# A nanobody against an Mth938-like protein

A glutamate sits on a strand of the target, an Mth938-like domain-containing protein from Chromatiaceae, placing a negative charge among hydrophobic side chains. The site also takes in a helix and loops bearing arginines and a histidine.

Target sequence: MKFSEILDPKALRIEAYDADHFRISGQVFAHAVLLLPPAEVQPWRSGPASTITGADLEPLFNARPQVILIGTGANHCMPPPSLMAAATERGIGIEWMRTGAACRTYNLLASEGRRVATGLLLEHD

Starting nanobody: QVQLVESGGGLVQPGGSLRLSCAASGFTSGLRGMAWFRQAPGKEREGVSWLRLSTGATTYVDSVKDRFTISRHNANNTVYLQMNMLKPEDTAIYYCAAAESSLVRFNPEIYDYWGQGTQVTVSS

Folding the sequences together gives this model.
Amino acid sequence: MKFSEILDPKALRIEAYDADHFRISGQVFAHAVLLLPPAEVQPWRSGPASTITGADLEPLFNARPQVILIGTGANHCMPPPSLMAAATERGIGIEWMRTGAACRTYNLLASEGRRVATGLLLEHD
Amino acid sequence: QVQLVESGGGLVQPGGSLRLSCAASGFTSGLRGMAWFRQAPGKEREGVSWLRLSTGATTYVDSVKDRFTISRHNANNTVYLQMNMLKPEDTAIYYCAAAESSLVRFNPEIYDYWGQGTQVTVSS
């Protein structure tokens, strides 16, 4: 893993993902991640999608994106109604999907210049 | 997994109509968008019509606007494409596709699930 590389100031790109890792703008991450506009990657949280809380979403809300993507790992997870309501109250679109779909959706939206934030669980979770 | 099965294609004269059906089965509760794509001989696959499953909102490419209508039956996970005033240029294999996102409409890369396609031929 290379942590010393200077990242391009352009928008992030998810270059690869598998069960255990993400490669994002030339760097590899072996844990769940937040991708926050304009180009920030942070560690996110541990545990399966069924345990995501409002606190887990606060960094995504605080980034004030137009849309939030939640990548739930390898399995579909029904979004909690209270978390969906929290996004609606803020005027922020939110979609929950499996991590692979979230990665592809993120790259497409970012390439269109959309202000998008995402939280991604690894598929092994 | 999700399976998509198209039906309703065939041979029709210019000005005629066809109704395509796409039956979705398997784990469909995670789907948010469904679309019809088509591929004419020697051409790239292109979007035709799109439906947001949560709201019923629809989008059409300009070449089929006012002639094609996408719809669904809420009770049976079936999406339809009513094609009226068909032209020879509409000749193609028509594919049903489904995605877990409703945020991208006509980029094939967003779609995780595809049918095998149904041939539509418009000729006099």

All structures and binding outcomes here were computed, not measured. Numbering is sequential along each chain and follows no antibody scheme.

That glutamate, target E95, initially hydrogen-bonded to S101 and S102 of the binder's CDR3, while binder L103 lay against target V67, E95 and L109. Binder E100 and D112 formed salt bridges with target R98 and R104, respectively. From CDR1, F27 rested on target H76, and R32 reached target E95 and W96.

## The hydrophobic patch and its edges

When S29A/L103I was introduced into the starting design, predicted binding declined sharply. Binder position 29 had no steady contact either way. Isoleucine at 103 kept target E95 and L109 but lost V67, perhaps because a side chain that branches nearer the backbone fitted the patch less well.

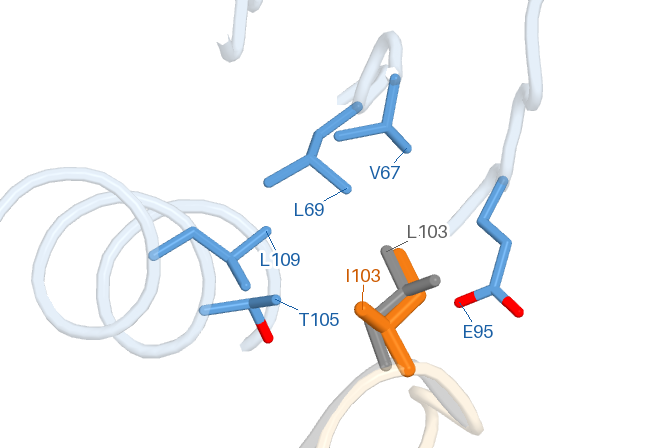
L103I near target V67, E95 and L109, with the old side chain gray, the new one orange and target residues blue. Here and below, any dashes link polar atoms that lie close in one sampled model; the text follows the consensus of the predictions, so the two can differ.

Introducing G30M/V104G/P108L into the starting binder decreased its predicted affinity. M30 settled against target H76, but glycine at 104 gave up most of the valine's contact with target L108, and binder L103 lost target V67. Binder position 108 made no steady contact. The lost packing may have outweighed the gain.

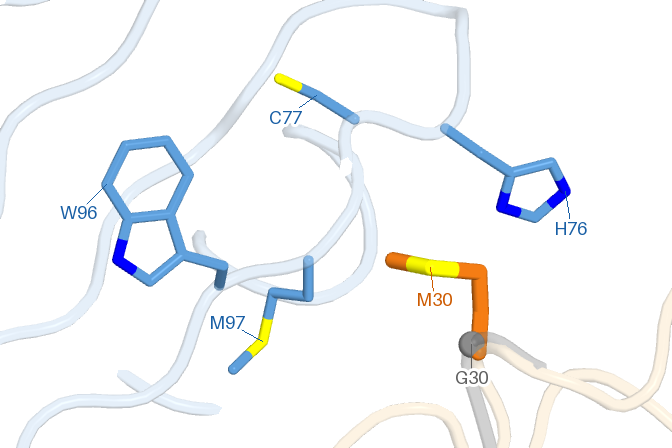
G30M beside target H76, W96 and M97.

## The acidic residues of CDR3

The S102N/E109F/D112Y change was predicted to hurt binding badly. It replaced the serine bonded to target E95, the aspartate paired with target R104, and a glutamate that only grazed the helix. The variant could not be placed reliably, so blaming lost polar contacts is an inference.

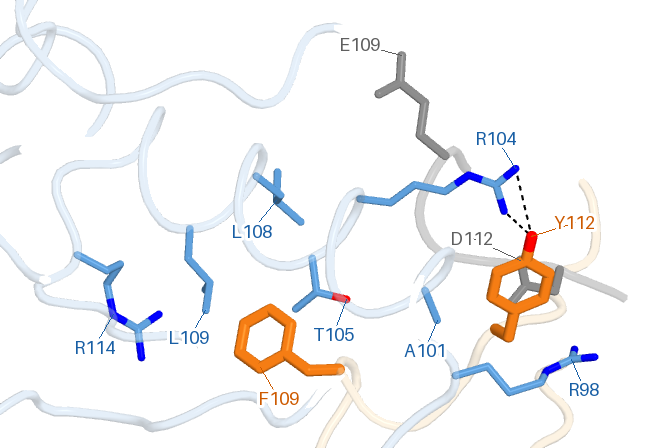
D112Y and E109F near target R98, R104 and L108.

F27Y/E100V probably impaired binding severely, according to the modelling. Binder F27 had rested on target H76, and E100 had held both the charge and the backbone of target R98, which a valine side chain cannot do. No dependable arrangement emerged to show the new contacts.

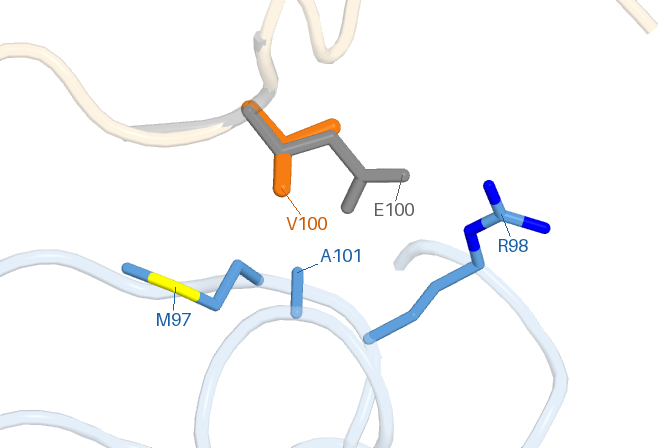
E100V laid onto the earlier design's pose, near target M97, R98 and A101.

When S29D/I110V/D112V went into the starting design, computed binding fell steeply. Again the binder's placement was uncertain. Position 29 had made no steady contact, but the other swaps shortened a side chain lying on target T105 and L108 and removed the charge facing target R104.

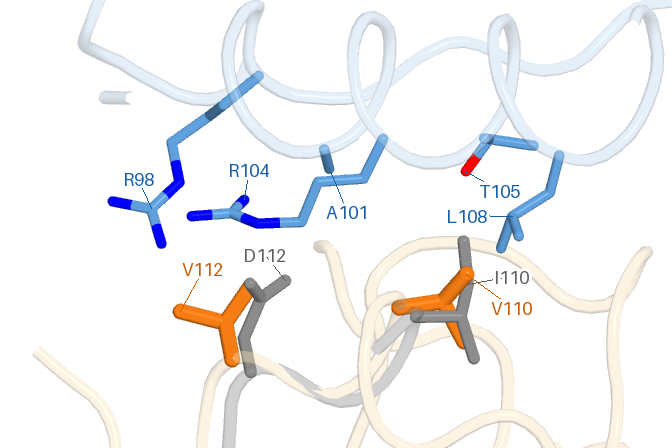
I110V and D112V near target R104, T105 and L108.

## Between strand and helix

Introducing G30M/L103Y into the starting binder increased its predicted affinity, making this the best design so far. M30 again met target H76. Y103 kept the leucine's partners and added target T105, suggesting that the larger ring filled the patch better. Nearby, binder S101 moved its hydrogen bond from target E95 to T105, binder R105 paired with target E112, and binder V104 left target L108. Neither swap was tested alone.

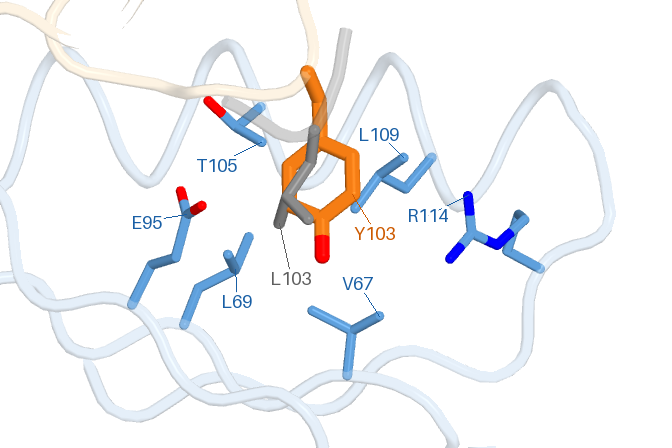
L103Y among target V67, E95, T105 and L109.

The V104G/P108L/Y113F change helped predicted binding further and was carried forward. F113 lacked the hydroxyl for the tyrosine's hydrogen bond to target R98, and the other new residues made little or no contact. The gains lay elsewhere: binder R32, E100 and N107 picked up packing against target E95, M97 and L108, respectively. V104G and P108L had appeared in a losing design, but V104 had since disengaged and was perhaps cheaper to remove.

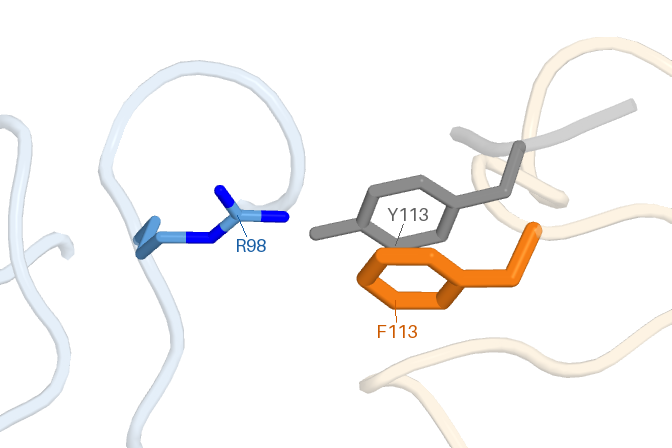
Y113F beside target R98.

R32L/T55D/R105P/N107A probably improved binding, by the same computation, and became the best design so far. L32 still lay against target E95, though without the arginine's hydrogen bond to the W96 backbone. A107 kept the contact with target L108, while binder positions 55 and 105 had no steady partners. Binder M30 now reached target R98, and S101 switched back to target E95. No single swap could be credited.

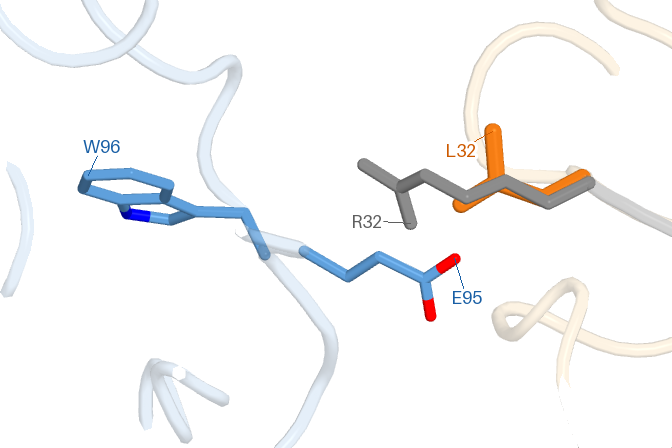
R32L beside target E95 and W96.

When Y103L/I110V/F113Y was introduced into that design, predicted binding declined greatly. Leucine at 103 lost target V67 and R114, and V110 only brushed target T105 and L108. Y113 recovered its hydrogen bond to target R98, which apparently could not make up for the thinner packing.

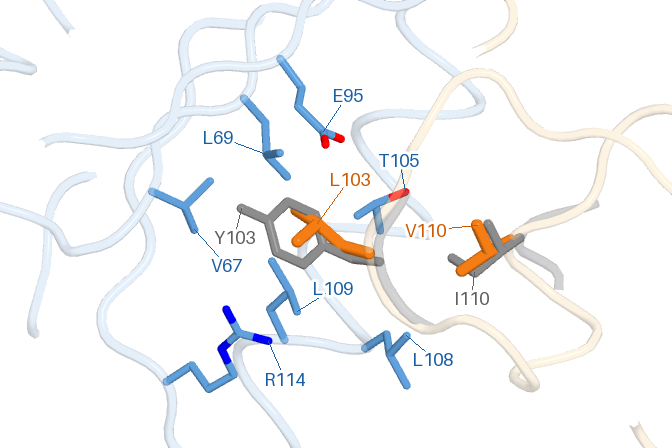
Y103L and I110V near target V67, T105, L108 and R114.

## Along the target's strand

Introducing S29L/S101V into the best design so far decreased its modelled affinity. Position 29 lost only a glancing contact with target M78. V101 lay against target M97 and T105 but had no hydroxyl to offer E95, a plausible cost where a carboxylate is partly covered.

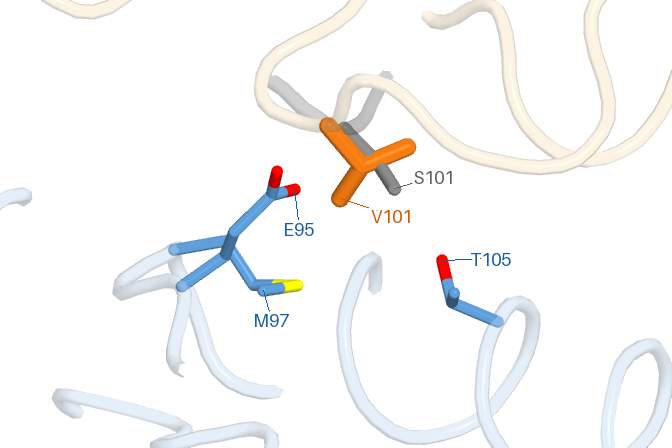
S101V among target E95, M97 and T105.

The L32R/Y111M change hurt predicted binding. Arginine regained its hydrogen bond to the target W96 backbone, and binder position 111 stayed out of contact. However, binder S101 traded target E95 for T105, and binder D112 lost a salt bridge it had acquired with target R98. These indirect shifts may have cost more than the restored bond supplied.

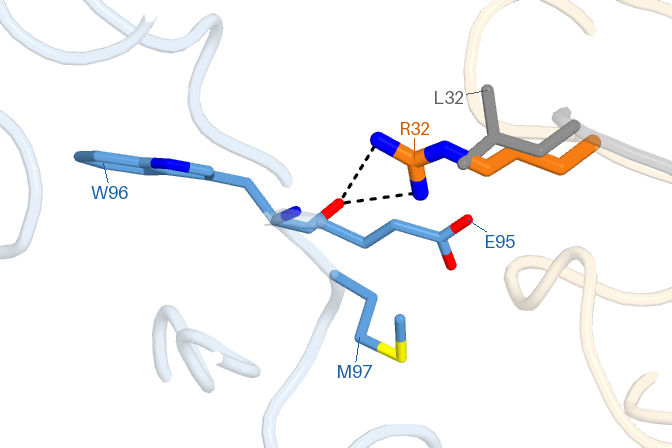
L32R beside target E95, W96 and M97.

## Facing the target's arginines

L32F/S102A/D112Y probably impaired binding heavily, as modelled. F32 slipped off target E95, and A102 lost both the side-chain and backbone hydrogen bonds to it. Y112 leaned on target R104 but could not replace the salt bridges to R98 and R104. Binder E100 also lost part of its hold on target R98.

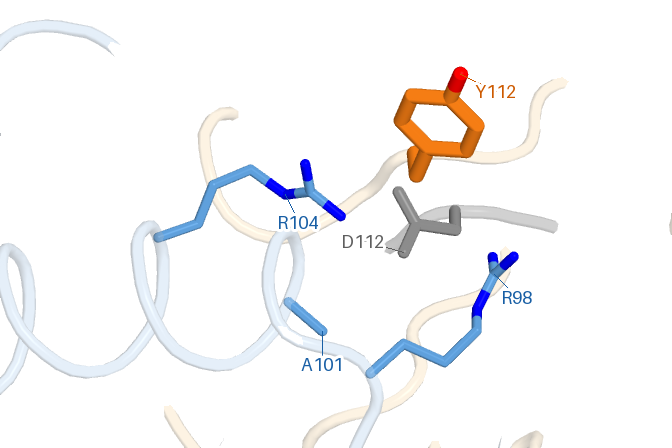
D112Y near target R98, A101 and R104.

When A107D/I110F/D112T entered the best design so far, computed binding dropped sharply. F110 added packing against target R104, but D107 scarcely reached target L108, and T112 gave up both salt bridges. Small and large neutral replacements for D112 had now fared alike, which pointed to the charge as what mattered.

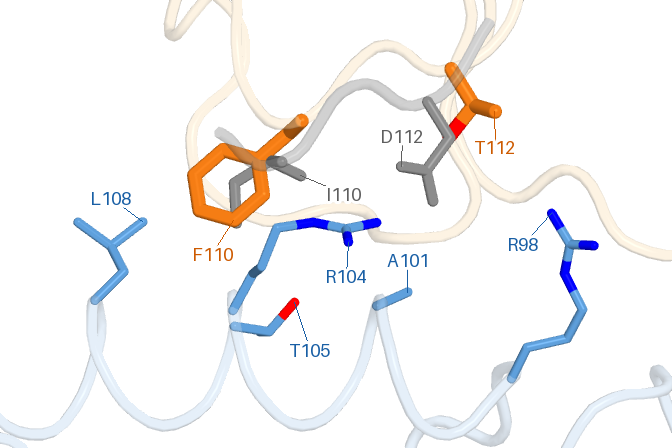
I110F and D112T near target R98, R104, T105 and L108.

Introducing M30W/E100L/D112W greatly decreased the binder's expected affinity. It removed both acids serving target R98 and R104 and put a bulky ring where methionine had fitted against target H76 and R98. The resulting complex was too uncertain for its contacts to be read.

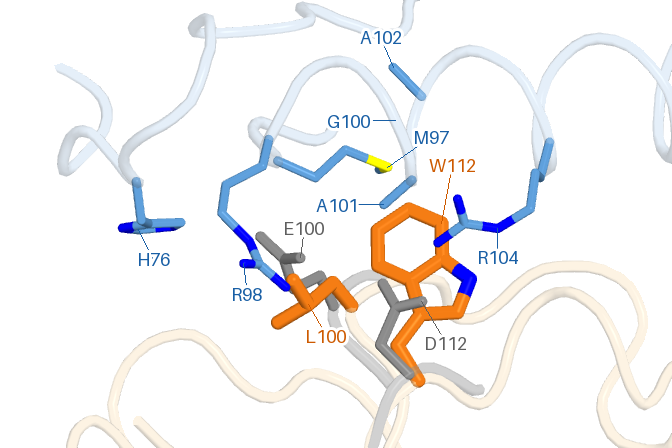
E100L and D112W laid onto the earlier design's pose, near target M97, R98 and R104.

## The helix face and the histidine loop

The G104R/E109R/F113I change was predicted to hurt binding severely. The binder's new R104 lay on target L108 and formed a salt bridge with target E112, while binder position 109 kept its backbone hydrogen bond to the target's own R104. I113 lost only a faint touch on target R98. These contacts did not explain so large a fall.

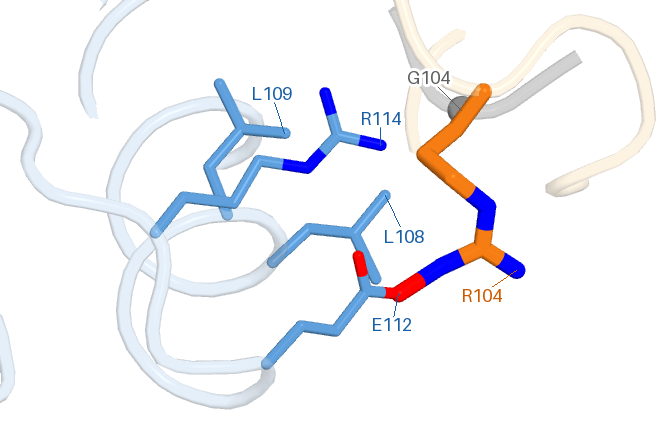
G104R near target L108, E112 and R114.

F27G/L32A/S102T/I110F probably weakened binding a great deal, judging by the prediction. Trimming the CDR1 side chains removed their packing on target H76 and E95. T102 kept a side-chain hydrogen bond to target E95 but lost the backbone one. F110 again reached target R104, without rescuing the design.

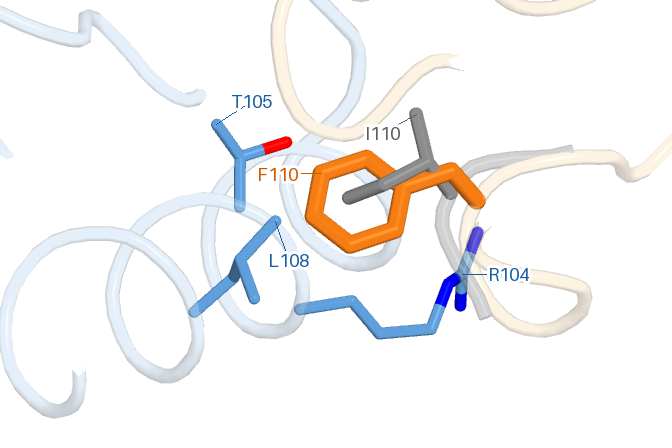
I110F against target R104, T105 and L108.

When M30A/S102R was introduced into the best design so far, predicted binding declined steeply. A30 kept target H76 but lost R98. R102 formed a salt bridge with target E95, yet the hydrogen bonds from binder positions 101 and 102 disappeared, as did the packing from L32. The glutamate seemed better served by small, well-placed donors than by a long opposite charge.

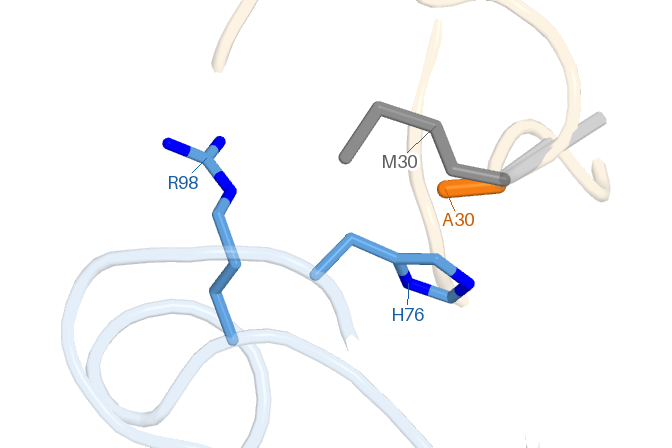
M30A beside target H76 and R98.

## The whole interface

The best design overall carried G30M/R32L/T55D/L103Y/V104G/R105P/N107A/P108L/Y113F. It was predicted to bind far better than the start, with a confidently modelled interface.

Final sequence: QVQLVESGGGLVQPGGSLRLSCAASGFTSMLLGMAWFRQAPGKEREGVSWLRLSDGATTYVDSVKDRFTISRHNANNTVYLQMNMLKPEDTAIYYCAAAESSYGPFALEIYDFWGQGTQVTVSS

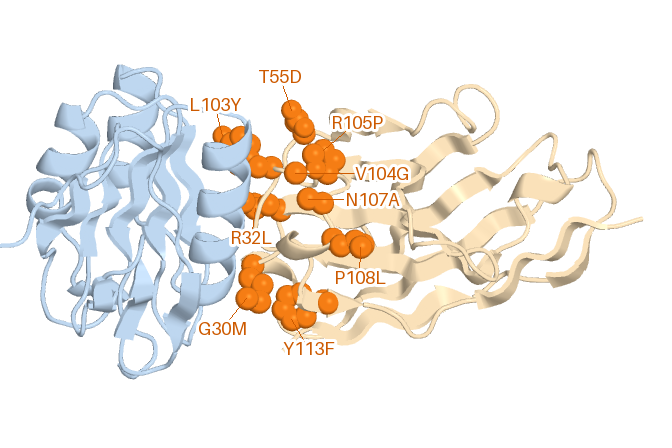
The final complex, with the target pale blue, the binder pale orange and side chains that differ from the start as orange spheres.

The predictions favored a binder whose CDR3 carried most of the interface: acids at 100 and 112 for target R98 and R104, serines at 101 and 102 for target E95, and tyrosine at 103 across target V67, E95, T105, L109 and R114. Around that core they favored hydrophobic packing, with binder I110 and A107 on the helix, F27 and M30 on target H76, and L32 against target E95.

They disfavored designs that neutralized either acid, replaced either serine, or shortened the side chains packing at 27, 30, 103 and 110. A new salt bridge or an extra aromatic contact was no guarantee of better predicted binding. Because swaps always came in groups, these preferences rested on recurring patterns, the strongest being at binder D112 and S102.